# Substitution series of a nanobody against tissue inhibitor of metalloproteinase

Target, tissue inhibitor of metalloproteinase: MKNQFLKKILLLTTMLISFNSFACECITYAVVDGKSHKELKLEASFEYATIIFYGNYIGNGKFESIKIYRGKKMLLNKKLIEEKDVRTNCDYYFEKNKKYLVFGKIDENGKLQTSVCLSNSQIDNKSELKFVKKYLKK

Starting nanobody, numbered sequentially along the chain: QVQLVESGGGLVQPGGSLRLSCAASGFTFSSSHMTWVRQAPGKGPEWIAVIFSSGRINRTDSTKGRFTISRDNAKNTLYLQMTSLKPEDTALYYCAKVAMALGYIDYRGPGTQVTVSS

Co-folded model of the target and the binder:
């Protein structure tokens, strides 16, 4: 009886804490000028990001870069790119041994920071990345 | 410490106009992307528009071009010019800062109330 009551109080407290935590509030994109929500988010991602790269996620917060499209100096042209240590509800989930186009920034500790609000995408073949040059002209 | 303070709300008749202002401090305003969001009673937040540090604008179709976002980097101020106001525009309007390079809202102001009524 007491344990079930305490579990119910803990669940309520956990739910209240979850409701009180800041949800990830992405900028939402309505369809404008015949462009889809997906296309508008992609355009904005190229506007927001200071780091853009294609890389293989090898687990434990680490990427092997294949191509750096933006921010070579900030990444020190390194092959290994490391994510920040602290996880938040805005963080993007990467699957091990999958290749991604990644948008983000480098933080004060030299670590990659990104979010679910950017157009990070799994891209199996580099040939699918021909479109990137179109957006980088800007 | 980031601060955003909205002003310019109030009671206005249908068809009227208002200009909202948002005074910003505690961050480099000119390099930040800024947005306006509104929340009507009993409804969830509704994004209105974003203005990038470059000056480029994305906006929602729901206001049908009646609202114009702008910025003055010299004054660290964000604006929302509202025209042809309708009762359904009644809401709390708040400005917000986009987390630099990350595409989400990290700070918002307390908001200014806009009430459109006869």
């Amino acid at each position: 009886m007491k344990n079930q009551f305490l579990k119910k109080i803990l669940l309520l407290t956990t739910m209240l804490i979850s409701f009180n935590s800041f949800a990830c509030e992405c900028i939402t994109y309505a369809v404008v000028d015949g462009k889809s929500h997906k296309e508008l988010k992609l355009e904005a991602s190229f506007e927001y990001a200071t780091i853009i790269f294609y890389g293989n996620y090898i687990g434990n917060g680490k990427f092997e870069s294949i191509k750096i499209y933006r921010g070579k100096k900030m990444l020190l042209n390194k092959k290994l790119i490391e994510e920040k240590d602290v996880r938040t509800n805005c963080d993007y989930y990467f699957e091990k041994n999958k290749k991604y186009l990644v948008f983000g920034k480098i933080d004060e500790n030299g670590k990659l920071q990104t979010s679910v609000c950017l157009s990070n995408s799994q891209i199996d073949n580099k040939s699918e990345l021909k479109f990137v040059k179109k957006y980088l002209k800007k | 410490q980031v601060q955003l303070v909205e002003s310019g709300g109030g009671l206005v008749q249908p068809g009227g106009s208002l200009r909202l202002s948002c005074a910003a401090s505690g961050f480099t305003f000119s390099s930040s992307h800024m947005t306006w969001v509104r929340q009507a009673p009993g409804k969830g937040p509704e994004w209105i528009a974003v203005i990038f540090s470059s000056g480029r604008i994305n906006r929602t179709d729901s206001t049908k071009g009646r609202f114009t976002i702008s910025r003055d980097n010299a004054k660290n101020t964000l604006y929302l010019q509202m025209t042809s106001l309708k009762p359904e525009d009644t809401a709390l309007y708040y400005c917000a800062k986009v987390a630099m390079a990350l595409g989400y809202i990290d700070y918002r102001g307390p908001g200014t109330q806009v009430t459109v009524s006869s």

All structures and effects on binding were computed, and none was tested experimentally.

## 1. S31→D/R56→S/M100→G

Set against the starting sequence, the S31→D/R56→S/M100→G candidate was predicted to be a weaker binder and was not kept. Binder R56 in CDR2 had formed a salt bridge with target E47, whereas S31 in CDR1 had no steady contact and M100 in CDR3 only grazed target K105. Serine cannot preserve that charge pair, but the candidate had no reliable model and the cause remained unresolved.

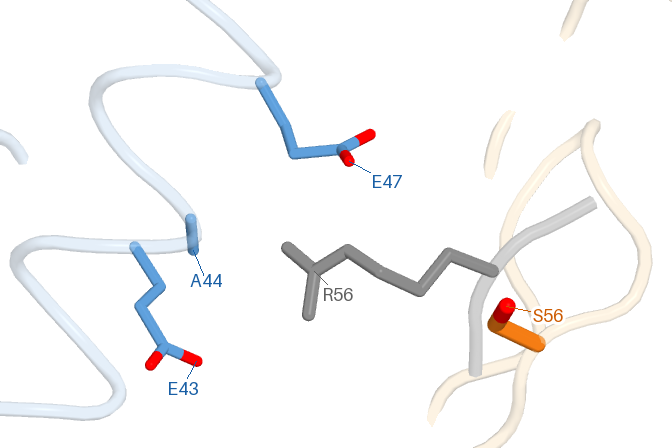
Binder R56→S beside target E43, A44 and E47, with the old side chain gray, the new one orange and target residues blue. Each close-up shows one of several predicted models, with close polar atoms joined by dashes; the text counts only contacts that most of the models share.

## 2. A101→L/G103→V

For A101→L/G103→V, predicted binding became far worse, and the parent sequence was retained. In CDR3, A101 had rested against target K105, and G103 had shared a backbone hydrogen bond with target I27. Larger side chains may have crowded this close approach, although the new complex could not be modeled with confidence.

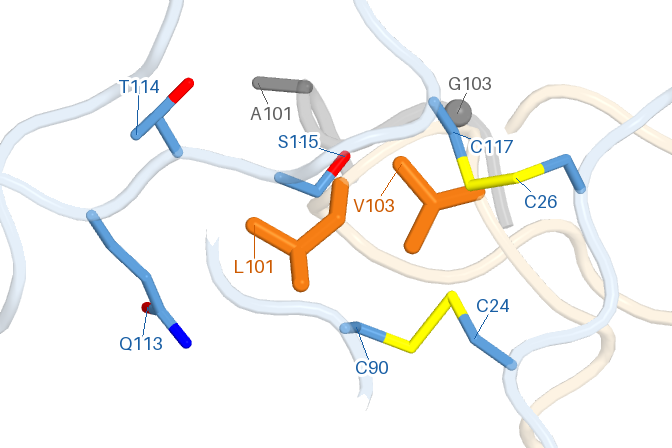
Binder A101→L/G103→V, overlaid on the earlier pose, near target C24, C26, C90 and Q113 to S115.

## 3. F52→A/Y104→N

The F52→A/Y104→N candidate was compared with the parent sequence, and its predicted binding was judged far worse. F52 in CDR2 had packed against target helix residues A44, E47 and Y48, and Y104 in CDR3 against target C24, C90, S115 and C117. No dependable pose emerged, but removing both rings plausibly cost packing at both patches. Neither substitution was kept.

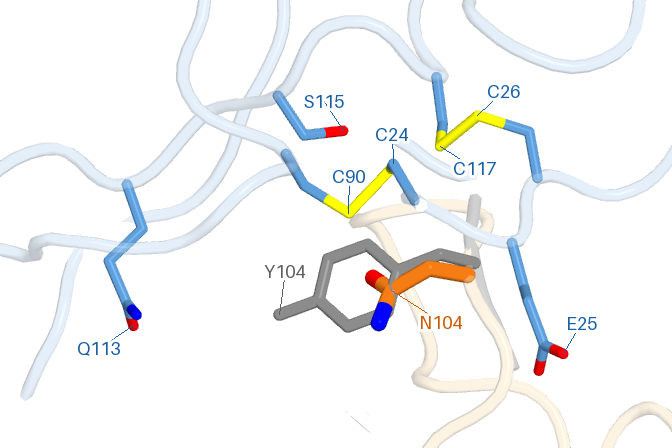
Binder Y104→N near target C24, C90, S115 and C117.

## 4. R56→K/A101→M

When R56→K/A101→M was introduced, modeled binding was greatly weakened, and the pair was discarded. Lysine retained the charge with which binder R56 had paired with target E47, but with less reach. Methionine added bulk where binder A101 had met target K105. Either could have been responsible, and the new contacts were uncertain.

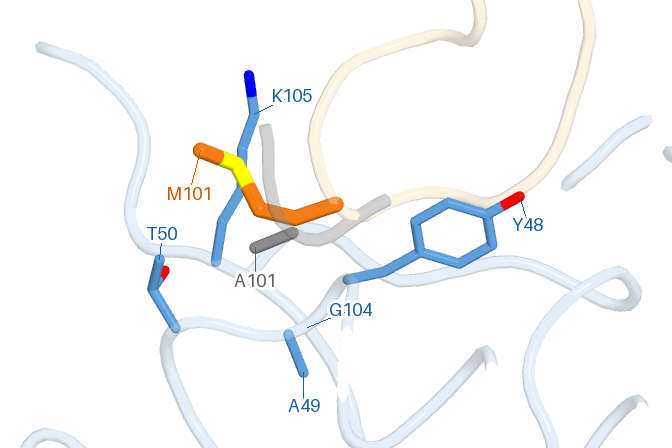
Binder A101→M near target Y48, T50 and K105.

## 5. T35→V/V98→L/L102→H

With T35→V/V98→L/L102→H, predicted affinity fell sharply, so the parent sequence stood. T35 in CDR1 and V98 in CDR3 had both contacted target I27, with V98 also reaching target Y48. Binder L102 had lain against target K105, Q113 and T114, with a backbone hydrogen bond to S115. A polar ring may have suited that site poorly, but the candidate could not be placed reliably and the substitutions were not separated.

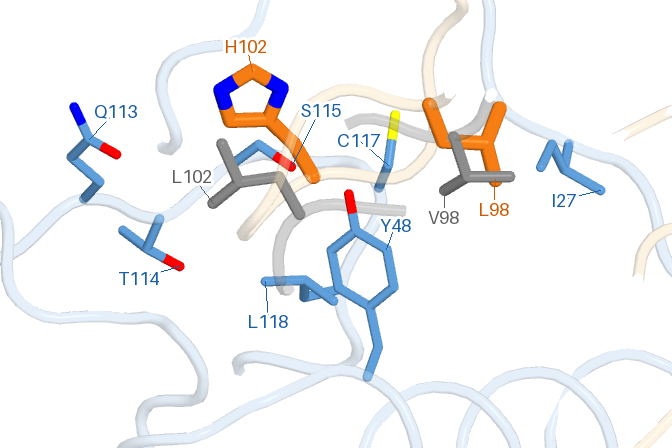
Binder V98→L/L102→H near target I27, Y48 and Q113 to S115.

## 6. R56→Y

Relative to the parent sequence, R56→Y gave a weaker predicted binder and was not adopted. Its pose was uncertain, but neutral tyrosine cannot replace the salt bridge to target E47. The cost could have reflected a poorly accommodated ring, the missing charge, or both.

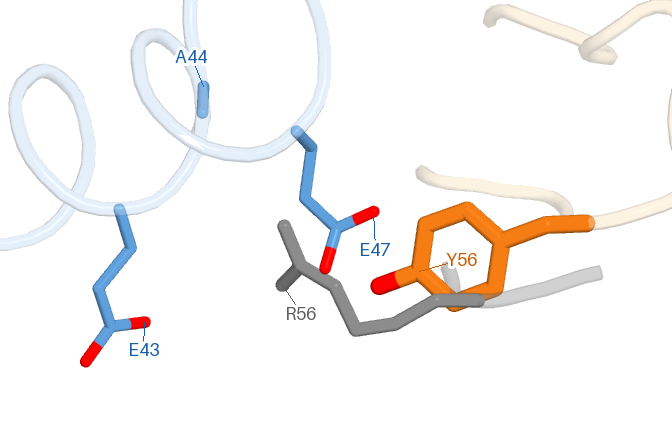
Binder R56→Y beside target E43, A44 and E47.

## 7. F52→H/R56→V

In the case of F52→H/R56→V, predicted binding stayed about where it was, and the parent sequence was retained. Binder H52 kept target Y48 but lost A44 and E47, while V56 made no steady contact. Elsewhere, binder W47 gained target C26 and M100 gained target Y48, whereas binder H33, T35 and S54 lost their respective contacts with target Y48, I27 and E47. The salt bridge thus appeared dispensable in this combination, perhaps because packing was redistributed.

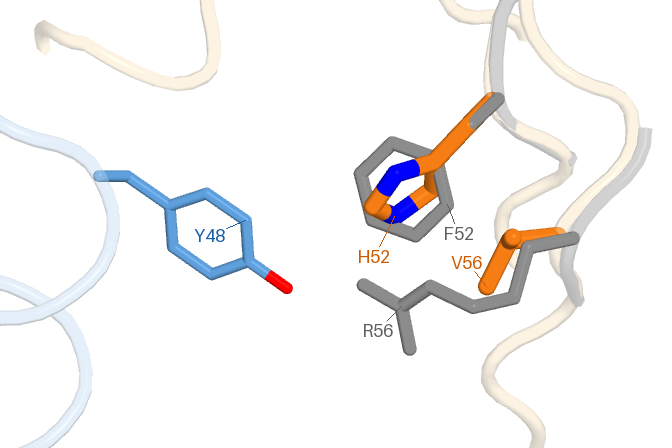
Binder F52→H/R56→V near target Y48, with the old binder overlaid on the new pose.

## 8. F52→Y/S54→H/L102→F

The F52→Y/S54→H/L102→F candidate was assessed against the parent sequence, and its computed binding was far worse. Each substitution enlarged an interface residue: binder F52 on the target helix, S54 in CDR2 at its hydrogen bond to target E47, and L102 beside target Q113 and T114. Crowding was plausible, though no trustworthy model was available to show it. The set was dropped.

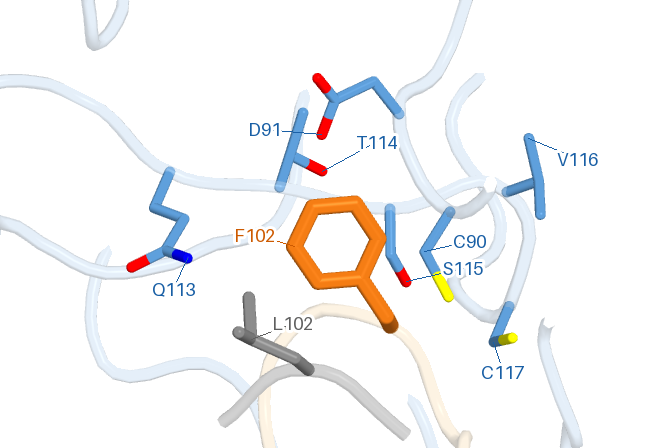
Binder L102→F, overlaid on the earlier pose, near target C90 and Q113 to C117.

## 9. F52→N/N58→L/V98→I

Introducing F52→N/N58→L/V98→I improved predicted binding, and this candidate became the parent sequence. Binder N52 exchanged aromatic packing for a hydrogen bond to target Y48. In CDR2, N58 had only brushed target Y29, L40 and A44, whereas L58 packed against Y48. Binder I98 kept target I27 but lost Y48.

Binder W47 and M100 gained target C26 and Y48, respectively, while binder T35 and I105 lost target I27 and S54 lost its hydrogen bond. Added nonpolar surface at positions 58 and 98 may have helped, but no substitution was isolated.

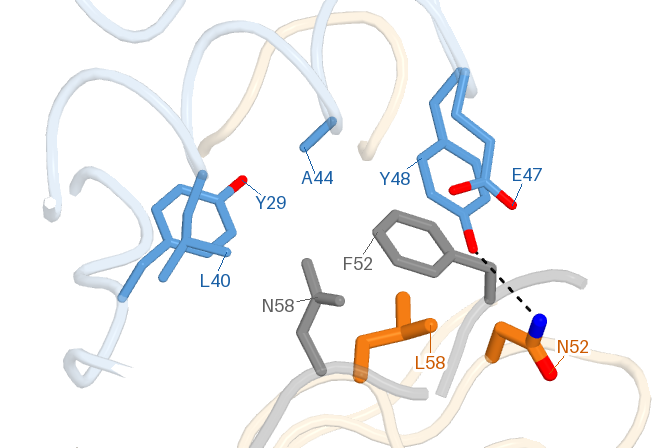
Binder F52→N/N58→L near target Y29, L40, A44, E47 and Y48.

## 10. I98→V/L102→F

With I98→V/L102→F, expected affinity dropped steeply, and neither substitution was carried forward. Binder I98 had contacted target I27, and L102 had occupied the site at target K105, Q113 and T114. The new contacts could not be established. Because valine had been accommodated in the starting sequence, the bulky phenylalanine was the likelier cause, consistent with candidate 8.

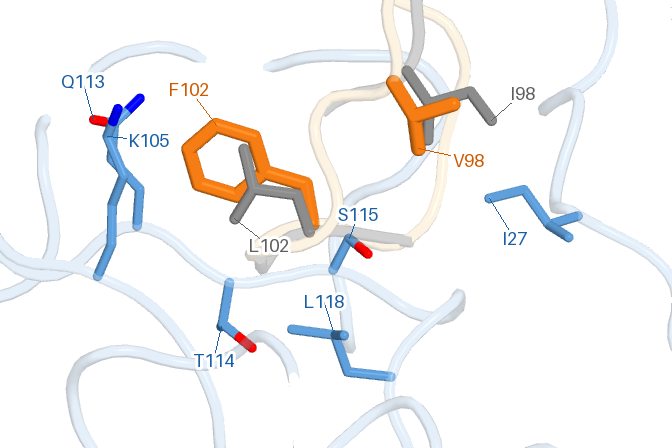
Binder I98→V/L102→F near target I27, K105, Q113 and T114.

## 11. M100→I/I105→Y

Set against the parent sequence, M100→I/I105→Y was a far weaker predicted binder and was rejected. In CDR3, M100 had packed against target I27 and Y48, and I105 had met target E25 through packing and a backbone hydrogen bond. A β-branched residue at 100 or a large ring at 105 could have distorted the loop, although the bound geometry was unresolved.

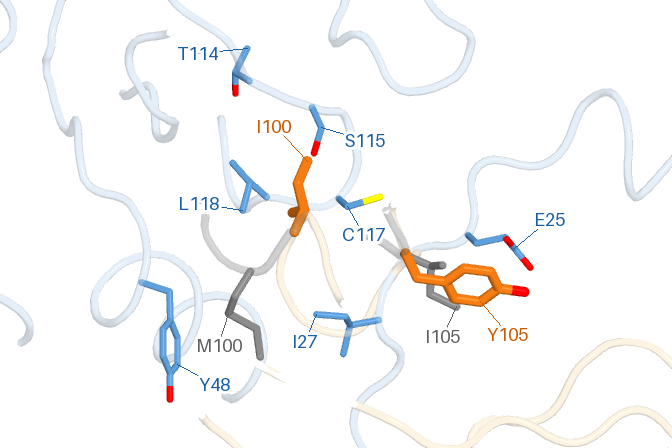
Binder M100→I/I105→Y, overlaid on the earlier pose, near target E25, I27 and Y48.

## 12. N52→F/S53→R

For N52→F/S53→R, predicted binding became far better, and both substitutions entered the parent sequence. The restored F52 replaced a hydrogen bond to target Y48 with packing across A44, E47 and Y48. Neighboring R53 only grazed target T50, where serine had made no steady contact.

The pose also shifted. Binder W47 moved from target C26 to Y29, R56 gained a salt bridge with target E43, and framework D61 reached target V32, while binder L58 and M100 left target Y48. Aromatic coverage of the helix plausibly contributed, but its effect could not be separated from that of R53.

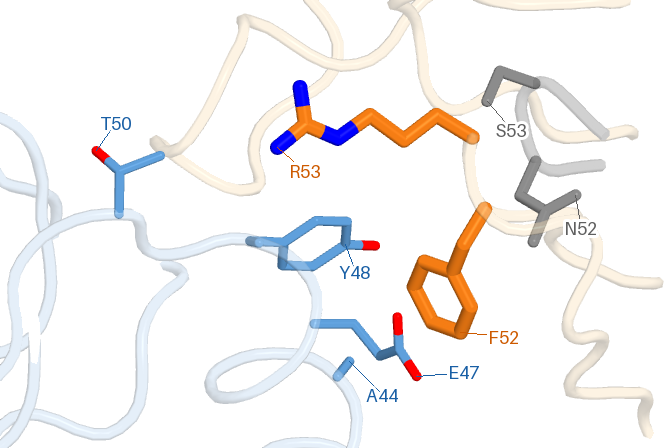
Binder N52→F/S53→R near target A44, E47, Y48 and T50.

## 13. M100→E

The M100→E candidate was compared with the parent sequence, and its predicted binding was judged better. Methionine had made only marginal contact with target K105, whereas glutamate formed a salt bridge with it. A negative charge near this lysine probably explained the gain, despite the loss of a salt bridge between binder K64 and target D33. E100 was carried forward.

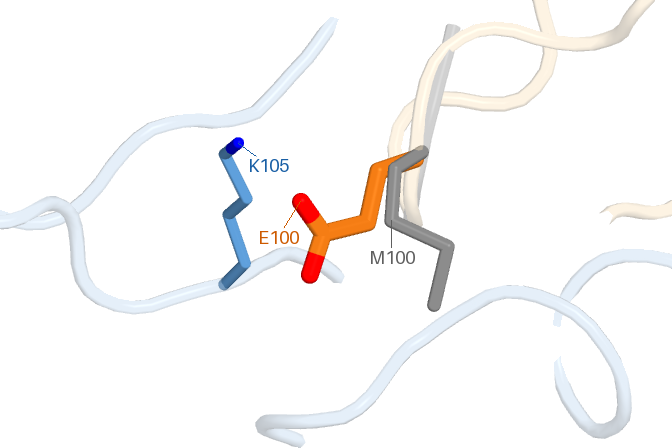
Binder M100→E beside target K105.

## 14. E100→D

When E100→D was introduced, modeled binding was essentially unchanged, and glutamate was retained. The shorter aspartate scarcely reached target K105 and lost the salt bridge. This suggested that a nearby negative charge mattered more than exact pairing geometry.

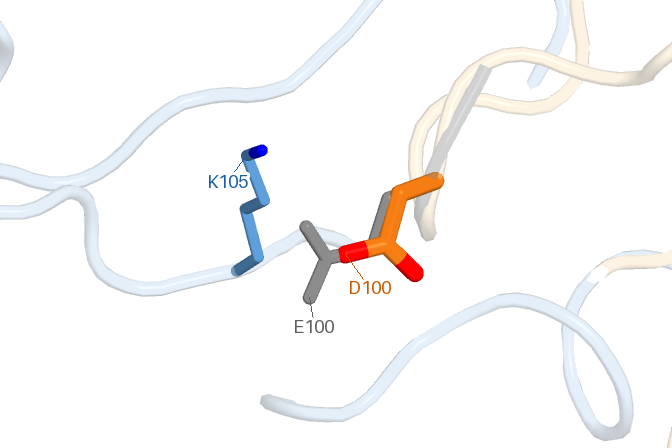
Binder E100→D beside target K105.

## 15. F52→G/E100→D

With F52→G/E100→D, predicted affinity fell greatly, and the pair was not kept. Binder G52 lost the packing against target A44, E47 and Y48, while D100 here preserved the salt bridge to target K105. Binder W47 gained target T28, but T35 and I105 lost packing against target I27 and E25, respectively. Since E100→D alone had been neutral, the decline probably arose from replacing the ring with flexible glycine.

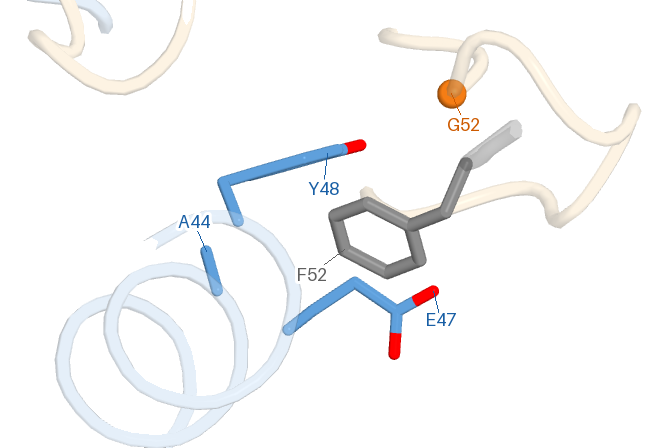
Binder F52→G near target A44, E47 and Y48.

## Final design and target preferences

Candidate 13 ranked best overall. It carried S53→R/N58→L/V98→I/M100→E, had a confidently modeled interface and was predicted to bind far better than the starting nanobody.

Final sequence: QVQLVESGGGLVQPGGSLRLSCAASGFTFSSSHMTWVRQAPGKGPEWIAVIFRSGRILRTDSTKGRFTISRDNAKNTLYLQMTSLKPEDTALYYCAKIAEALGYIDYRGPGTQVTVSS

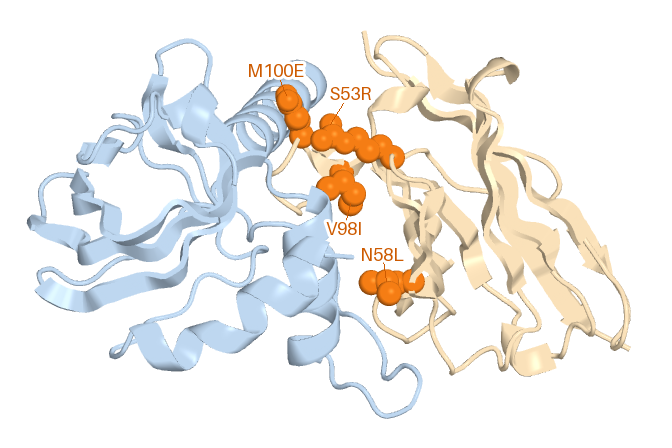
The final complex, with the target pale blue, the binder pale orange and side chains that differ from the start as orange spheres.

The predictions favored nonpolar and aromatic coverage of the target helix, supplied by binder H33, F52, L58 and I98, with binder T35, W47 and I98 surrounding target I27. Phenylalanine appeared preferable at binder position 52, although histidine and asparagine were tolerated in combinations. Binder S54 and R56 supplied a hydroxyl and a positive charge to target E47, and an acidic residue at binder position 100 suited target K105.

The rest of the favored CDR3 kept small residues at 101 and 103, leucine at 102 against target K105, Q113 and T114, tyrosine at 104 on the target's cysteine-rich patch, and isoleucine at 105 with its backbone bonded to target E25. Every candidate that altered this stretch was predicted to bind far worse, though each carried several substitutions. The predictions therefore argued against adding bulk there, stripping the rings from positions 52 and 104 together, or placing glycine at 52 or tyrosine at 56.